The target is an agglutinin C-terminal domain-containing protein from metagenomes.

Target sequence: MGLIELSAMLQPLGLERAYLWDYNYWFISLIDWGKVLKDVCFGMPKYTVDKFDCENFAMLVSARVSERYHINTCGIAIGQSPMGEHGYNLLVTETNLIYFEPQTGEFISVDDGSYKAHTVLFG

Starting nanobody, numbered sequentially along the chain: QVQLVESGGGLVQAGGSLRLSCAVSGRTASNYNIGWFRQAPGKEREFVAGISSNGGSTYVADSAKGRFTISRDNAKNSVYLQMDSLKPEDTALYYCAALRLIANSPELWSVLPDYWGQGTQVTVSS

Modelled complex:
């Protein structure tokens, strides 16, 4: 999908900031996100306060998806979570958006209310 | 690298209760979410309930909501499925599974589990 289509898909989230650095965005199905993220999250380090924390997880997941699959729609998200202000991922499918908590491997509906991003970065 | 052993299955009358246990072992066992699945004869395996690795989130299928409760005791490396108000439709082979990724989306349950236990039979008589 193009930048304009992704921007329209993001609009209902009410983001304060969105950094969309590409013109074209390559999305995959939810099933394929399951397969890709199983691979990417294999062998991830444990959460460690001050050494490998929430933003490190989100950045590493996004980078591995880009490196291994050449997919630019595993975004980095920052915002509200059950753990307070937190870094996680935002995934794009053909029809919807899904949060992904890389520390626990949880897929979370954007409508759930427990996670609410204010800032996203794609590219 | 992760081993799972289910226990606690058996025969129970409709309206009764049963508690299943999943003993989880292995070097990285604490990093895994745990899900309970079931398979009745002639049916596909279906999700029943799941719990995140830190115990902070639980997932329960619509067919089990209000009747089944999942819990986790990390000191014992065990996950429990408390099944109350059992119905004949609950008769199945129950499996626990270890999942690095977990979701409340049925379409993902075919791809997410990494390791499976051998199963424990639950039979609910009318």
């Amino acid at each position: 999908m193009g930048l304009i289509e992704l921007s329209a898909m993001l609009q209902p989230l009410g983001l304060e900031r969105a950094y969309l650095w590409d013109y074209n965005y390559w999305f995959i199905s939810l099933i394929d996100w399951g397969k890709v993220l199983k691979d990417v999250c294999f062998g991830m380090p444990k959460y460690t306060v001050d050494k490998f924390d929430c933003e490190n997880f989100a950045m590493l997941v996004s980078a591995r998806v880009s490196e291994r699959y050449h997919i630019n729609t595993c975004g980095i998200a920052i915002g509200q979570s059950p753990m307070g202000e937190h870094g996680y991922n935002l995934l794009v499918t053909e029809t919807n958006l899904i949060y992904f908590e890389p520390q626990t491997g949880e897929f979370i509906s954007v409508d759930d209310g427990s996670y609410k991003a204010h800032t996203v970065l794609f590219g | 690298q992760v081993q799972l052993v289910e226990s606690g299955g058996g025969l129970v009358q409709a309206g009764g209760s049963l508690r299943l246990s999943c003993a989880v072992s292995g070097r990285t066992a604490s990093n895994y979410n745990i899900g309970w699945f079931r398979q009745a004869p002639g049916k596909e395996r279906e999700f029943v309930a799941g719990i995140s690795s830190n115990g902070g989130s639980t997932y329960v299928a619509d067919s089990a909501k209000g009747r089944f409760t999942i819990s986790r005791d990390n000191a014992k490396n065990s996950v429990y499925l408390q099944m109350d108000s059992l119905k004949p439709e609950d008769t199945a082979l129950y499996y626990c599974a270890a999942l690095r990724l977990i979701a409340n989306s049925p379409e993902l349950w075919s791809v997410l589990p990494d390791y499976w236990g051998q199963g424990t039979q639950v039979t609910v008589s009318s």

Every structure and binding effect described here is computed rather than measured.

What happens with arginine in place of the nanobody's Tyr59 and tyrosine in place of its Asp114? Tyr59, in CDR2, hydrogen-bonds to the target's Glu106, while Asp114, in CDR3, forms a salt bridge with the target's Lys38. The variant is predicted to bind far worse, so the starting design remains the template. No reliable pose emerges. Losing the charge pair may matter, but either substitution could be responsible.

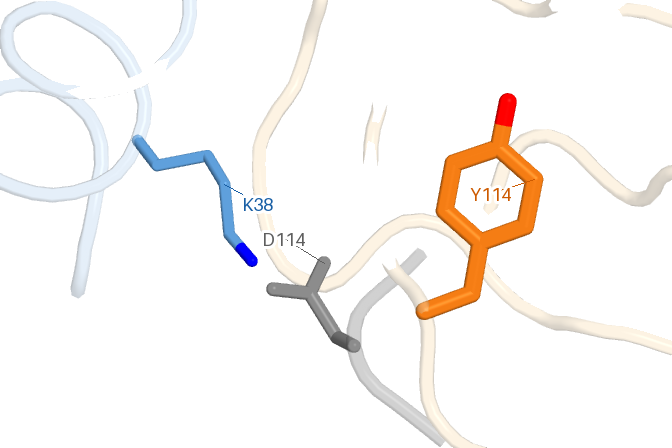
Tyrosine in place of Asp114 near target Lys38, overlaid on the template's pose, with the old side chain gray, the new one orange and target residues blue. Throughout, dashed lines are the polar contacts of just the one model drawn; some don't hold up in repeat predictions, and the text doesn't count them.

How does tyrosine fare in place of Ala103, a CDR3 residue resting against the target's Phe107? It is predicted to be severely damaging. The complex cannot be modelled with confidence, perhaps because the ring needs more room than a methyl group leaves.

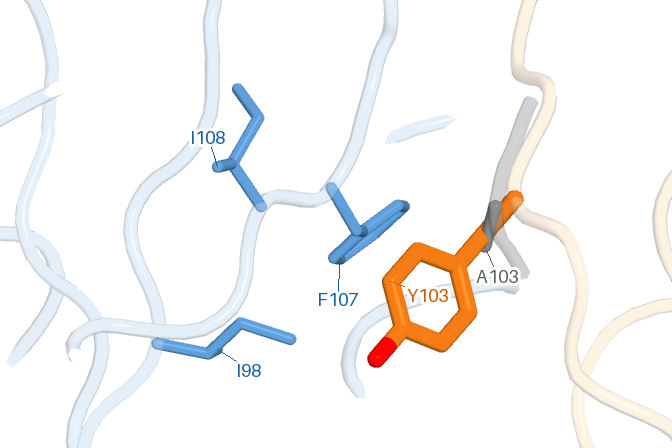
Tyrosine in place of Ala103, with target Ile98, Phe107 and Ile108.

What about glutamine in place of Pro113, whose backbone hydrogen-bonds to the target's Lys38? Predicted binding is weaker, and the pose is uncertain. Glutamine has the same carbonyl to offer, so its longer, polar side chain may be the difficulty.

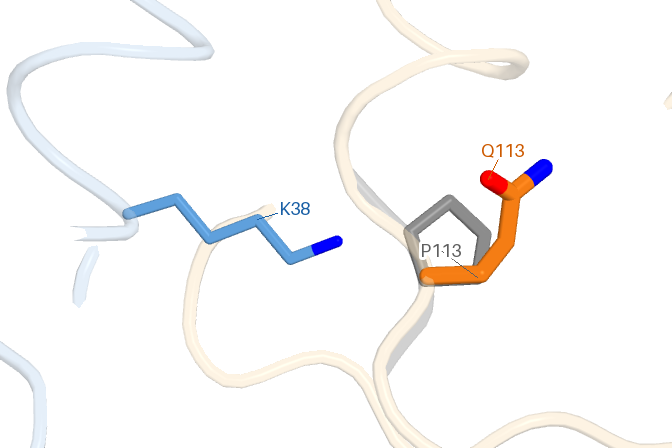
Glutamine in place of Pro113, with target Lys38.

What follows from histidine in place of Leu101? This CDR3 leucine nestles among the target's Leu37, Lys38, Cys41, Phe100, Gly105 and Phe107. The variant is far inferior by the score, with no dependable pose. A flat, polar ring probably suits this largely hydrophobic pocket poorly.

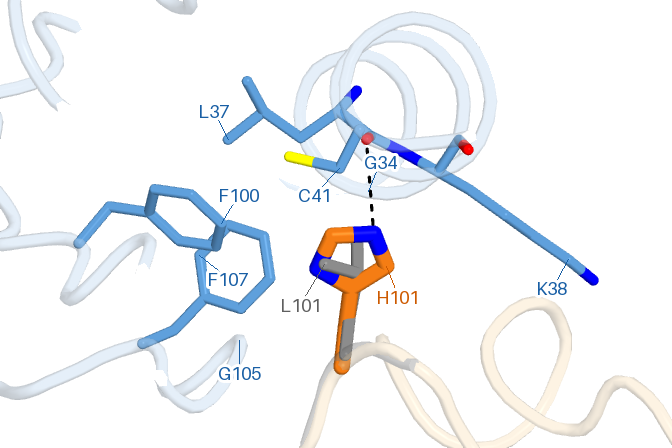
Histidine in place of Leu101, with target Gly34, Leu37, Lys38, Cys41, Phe100, Gly105 and Phe107.

And glutamate in place of Leu101, in that same pocket? Predicted binding is much weaker, and again the nanobody cannot be placed reliably. Although the target's Lys38 is nearby, stripping water from a carboxylate likely costs more than any attraction repays.

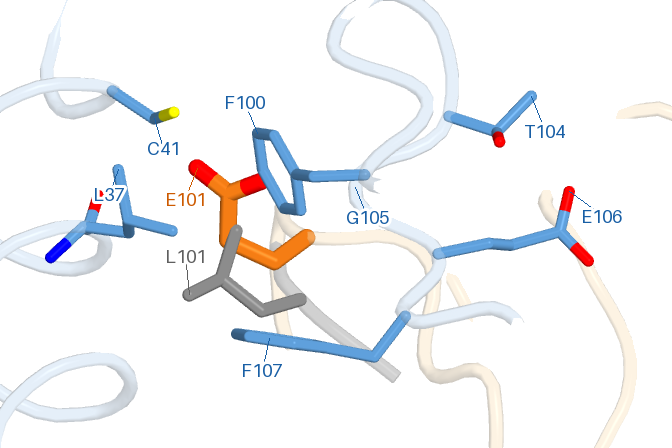
Glutamate in place of Leu101, overlaid on the template's pose, with target Leu37, Cys41, Phe100 and Thr104 through Phe107.

What do asparagine in place of Ser53 and tryptophan in place of Tyr59 do in CDR2? Ser53 has no lasting contact, while Tyr59 leans on and hydrogen-bonds to the target's Glu106. The pair is predicted to be tolerated, without gain, and the template stays. Asn53 makes no lasting contact either, and Trp59 only grazes Glu106. The nanobody also loses hydrogen bonds from Ser57 to that glutamate and from Asn33 to the backbone of target Thr104, suggesting that these bonds contribute little.

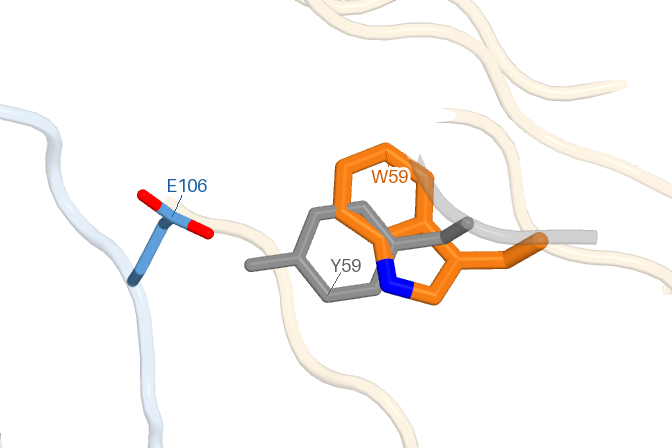
Tryptophan in place of Tyr59, with target Glu106.

How does CDR3 respond to glycine in place of both Ala103 and Ser105? The alanine lies against the target's Phe107, and the serine only brushes its Leu30. Predicted binding is about the same, so neither is kept. Each glycine just skims the same partner, implying that neither original side chain supplies much grip.

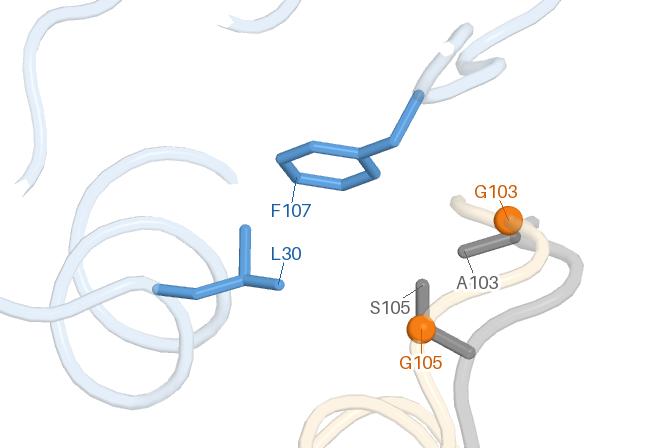
Glycine in place of Ala103 and Ser105, with target Leu30 and Phe107.

What comes of aspartate in place of Asn104, which has no persistent contact, and phenylalanine in place of Ser105, at the edge of the target's Leu30? This variant is predicted to bind better and becomes the template. Asp104 has no persistent contact either, but Phe105 settles against the target's Leu30, Ile98, Phe107, Ile108 and Ser109. Covering this mostly hydrophobic patch is the likely benefit, though the substitutions are not separated here.

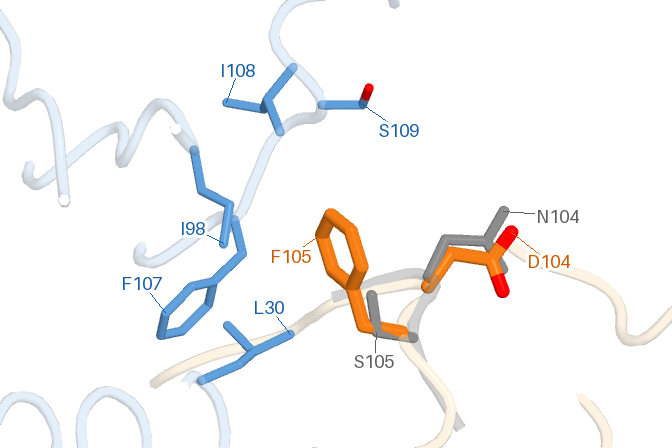
Phenylalanine in place of Ser105 and aspartate in place of Asn104, with target Leu30, Ile98, Phe107, Ile108 and Ser109.

What about aspartate in place of Tyr59 and phenylalanine in place of Leu112? The tyrosine hydrogen-bonds to the target's Glu106, and the CDR3 leucine sits against its helical Gly34. The combination is predicted to be highly damaging and yields no trustworthy pose. Aspartate could repel Glu106, the ring could crowd the helix, or both.

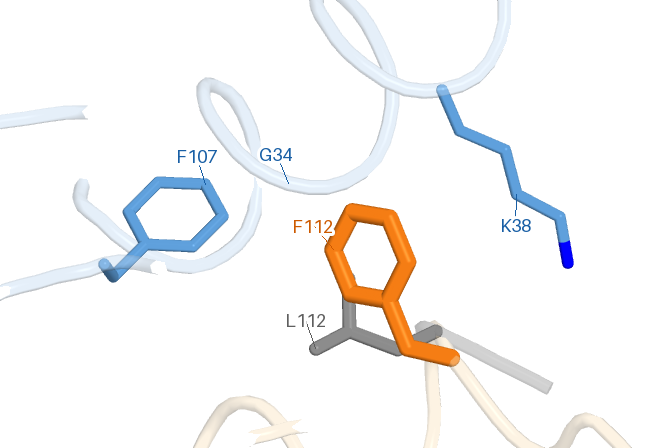
Phenylalanine in place of Leu112, with target Gly34, Lys38 and Phe107.

How do proline in place of Ser57 and valine in place of Phe105 compare with the template? Ser57 now scarcely reaches the target's Glu106, whereas Phe105 covers the patch around its Leu30 and Ile98. The variant is inferior by the score. Pro57 is as marginal as the serine, and Val105 retains only a glancing contact with Leu30. Lost packing seems the likelier cause, although proline may contribute.

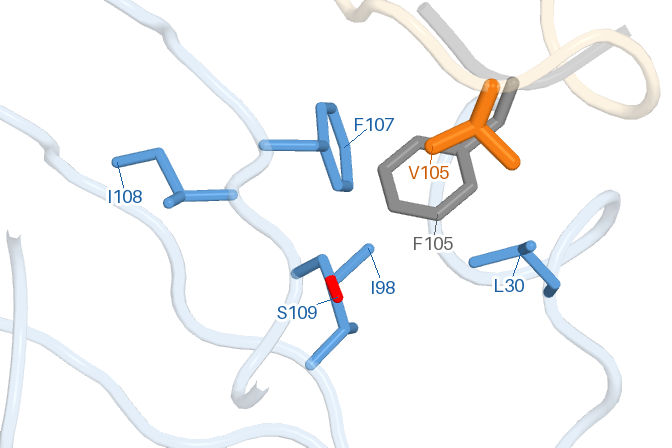
Valine in place of Phe105, with target Leu30, Ile98, Phe107, Ile108 and Ser109.

What happens with tyrosine in place of Phe105, on that patch, and valine in place of Leu108, which touches the target's Leu30 and Phe107? The variant is predicted to bind worse. Tyr105 keeps target Leu30, Ile98 and Phe107 but loses Ile108 and Ser109, while Val108 reaches only Leu30. The added hydroxyl may shift the ring, and the shorter side chain may leave a gap.

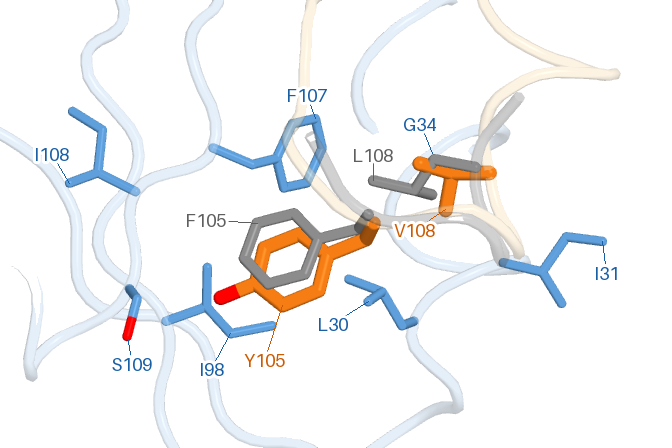
Tyrosine in place of Phe105 and valine in place of Leu108, with target Leu30, Ile31, Gly34, Ile98 and Phe107 through Ser109.

What is the effect of valine in place of Ile102 and serine in place of Ala103? Ile102 pairs backbone to backbone with the target's Gly105 and Phe107, and Ala103 rests on Phe107. Together they are predicted to be advantageous, and both enter the template. Those contacts persist, and Val102 lies against target Glu106. The nanobody's Arg100 gains a hydrogen bond to the backbone of target Lys38, and its Asp104 pairs with the backbone of target Phe107 and touches Ile108, although Leu101 loses target Cys41. The loop seems to seat better along the target's strand, with neither substitution separately creditable.

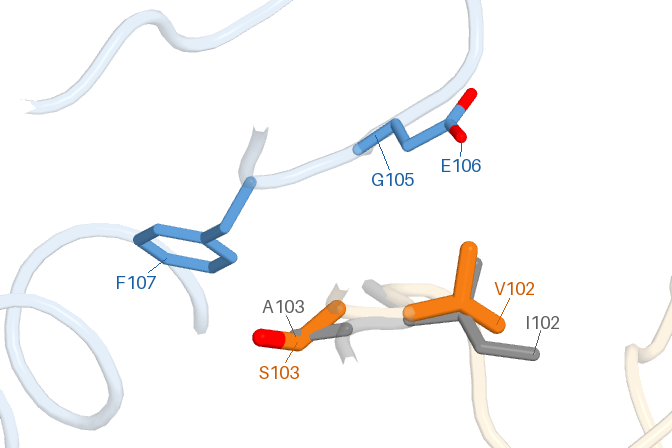
Valine in place of Ile102 and serine in place of Ala103, with target Gly105, Glu106 and Phe107.

What about lysine in place of Glu107, a CDR3 residue lying against the target's Leu30 and Ile31? Predicted binding is far weaker, with no convincing pose. Those nonpolar contacts do not explain why reversing the charge costs so much.

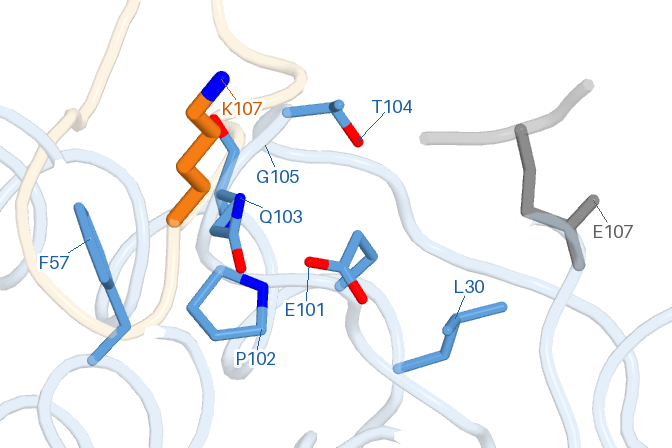
Lysine in place of Glu107, overlaid on the template's pose, with target Leu30, Phe57 and Glu101 through Gly105.

How does alanine fare in place of Pro113, with its backbone bond to the target's Lys38? The variant is superior by the score and becomes the template. The bond survives, while the nanobody's Val111 gains contact with target Ile31 and its Leu112 with target Phe107. Alanine may relax the backbone without adding glutamine's length, letting its neighbours settle.

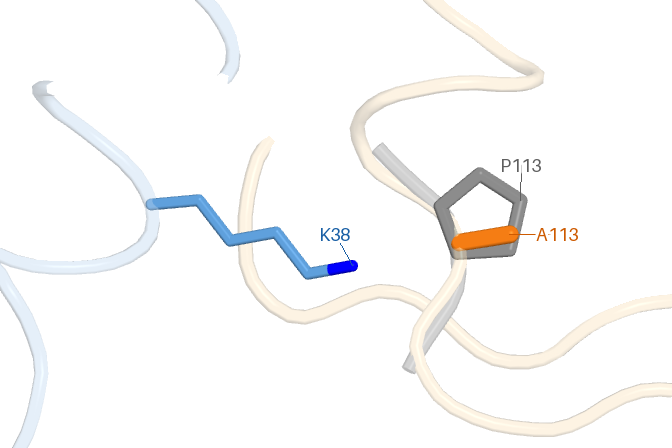
Alanine in place of Pro113, with target Lys38.

What follows from lysine in place of Leu101 and tryptophan in place of Ala113? The leucine fills the pocket by the target's Leu37 and Phe100, and the alanine's backbone bonds to its Lys38. The variant is predicted to bind much worse, and its pose is unresolved. A buried charge beside Lys38 and a bulky ring are both plausible causes, consistent with earlier variants at each position.

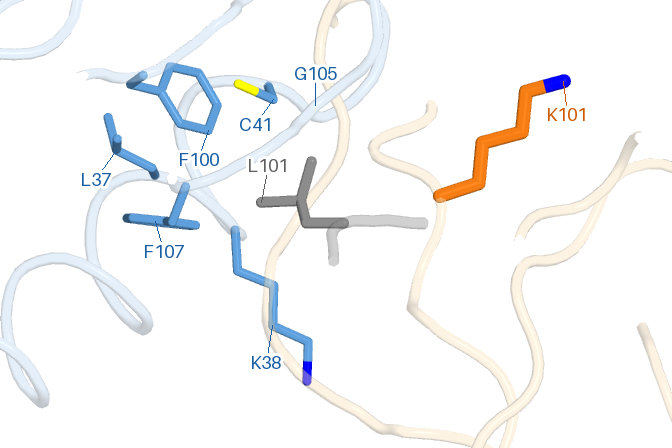
Lysine in place of Leu101, overlaid on the template's pose, with target Leu37, Lys38, Cys41, Phe100, Gly105 and Phe107.

What does isoleucine do in place of Phe105, which spans the target's Leu30, Ile98, Phe107, Ile108 and Ser109? It is predicted to be strongly damaging. Ile105 misses Phe107 and Ile108, and the nanobody's Ser103 and Glu107 lose contact with target Phe107 and Leu30, respectively. Hydrophobicity alone appears insufficient without the ring's broad, flat shape.

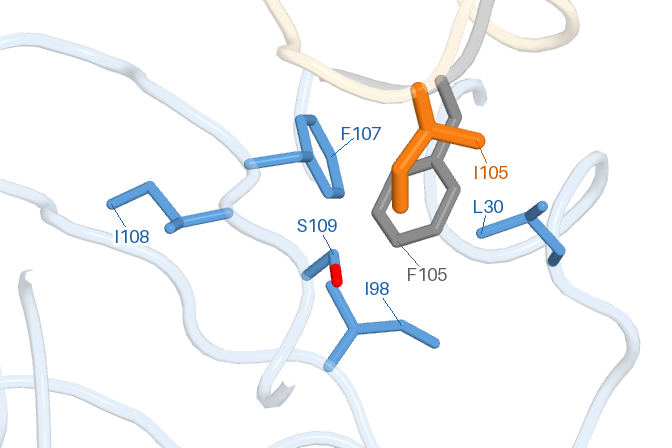
Isoleucine in place of Phe105, with target Leu30, Ile98, Phe107, Ile108 and Ser109.

And tyrosine in place of Asp104? The aspartate hydrogen-bonds to the backbones of the target's Phe107 and Ser109 and touches Ile108, but lies near the like-charged target Asp112. Predicted binding is essentially unchanged, so aspartate stays. Tyr104 keeps the backbone pairing with Phe107 and rests against Ser109. Relief from repulsion may offset the lost contacts, or the backbone may simply matter most here.

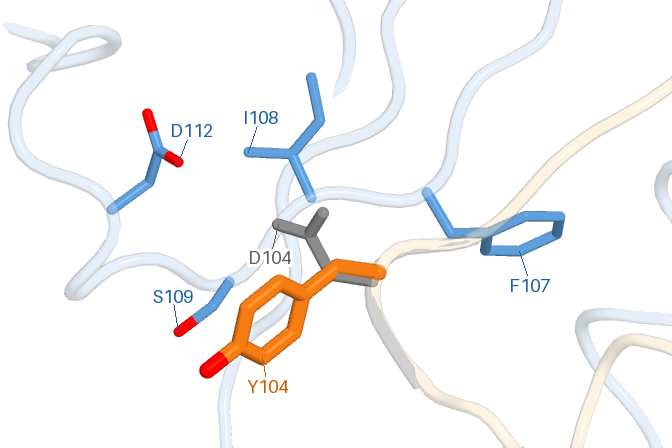
Tyrosine in place of Asp104, with target Phe107, Ile108, Ser109 and Asp112.

What happens with asparagine in place of Phe105, on the patch around the target's Leu30 and Ile98? The variant is far inferior by the score. Asn105 touches only Leu30, the nanobody's Asp104 loses target Phe107 and Ile108, and its Tyr59 loses the bond to target Glu106. A small amide probably cannot cover the patch or steady the neighbouring backbone.

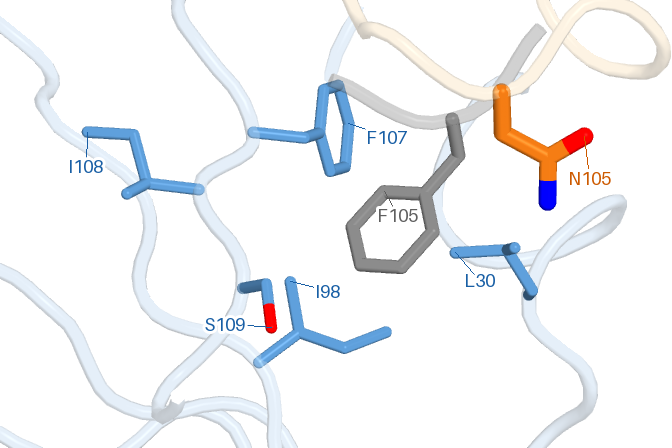
Asparagine in place of Phe105, with target Leu30, Ile98, Phe107, Ile108 and Ser109.

The best design overall carries Val102, Ser103, Asp104, Phe105 and Ala113, all in CDR3. It is predicted to bind far better than the starting nanobody, with a confidently modelled interface.

Final sequence: QVQLVESGGGLVQAGGSLRLSCAVSGRTASNYNIGWFRQAPGKEREFVAGISSNGGSTYVADSAKGRFTISRDNAKNSVYLQMDSLKPEDTALYYCAALRLVSDFPELWSVLADYWGQGTQVTVSS

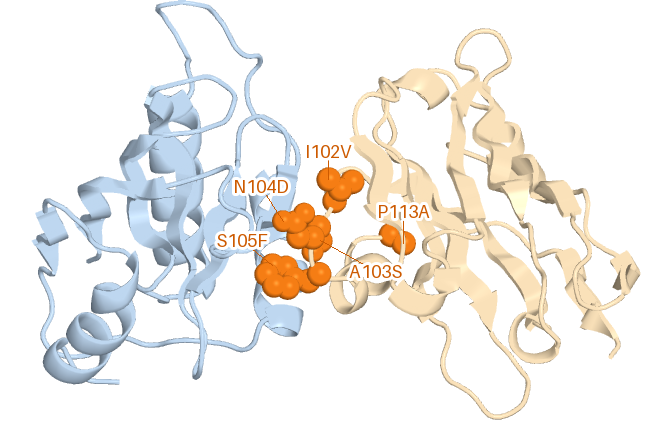
The whole final complex, with the target pale blue, the nanobody pale orange and the side chains that differ from the start as orange spheres.

Against this target, the predictions favor a CDR3 anchored by two hydrophobic side chains: leucine at 101, in the pocket by target Leu37 and Phe100, and phenylalanine at 105, across target Leu30, Ile98 and Phe107. Between them, nanobody positions 102 and 104 pair with the target's backbone, with valine serving at 102, a small residue at 103 and some freedom at 104. The nanobody's Glu107, Leu108, Val111 and Leu112 cover the target's helix, while alanine at 113 and Asp114 engage target Lys38. CDR2's hydrogen bonds appear less important.

The predictions argue against polar or charged residues at nanobody position 101, large side chains at 103 or 113, smaller or branched replacements for Phe105, and lysine at 107. Charge at 59, valine at 108 and aromatic rings at 112 or 114 also warrant caution, though each appears only alongside another substitution.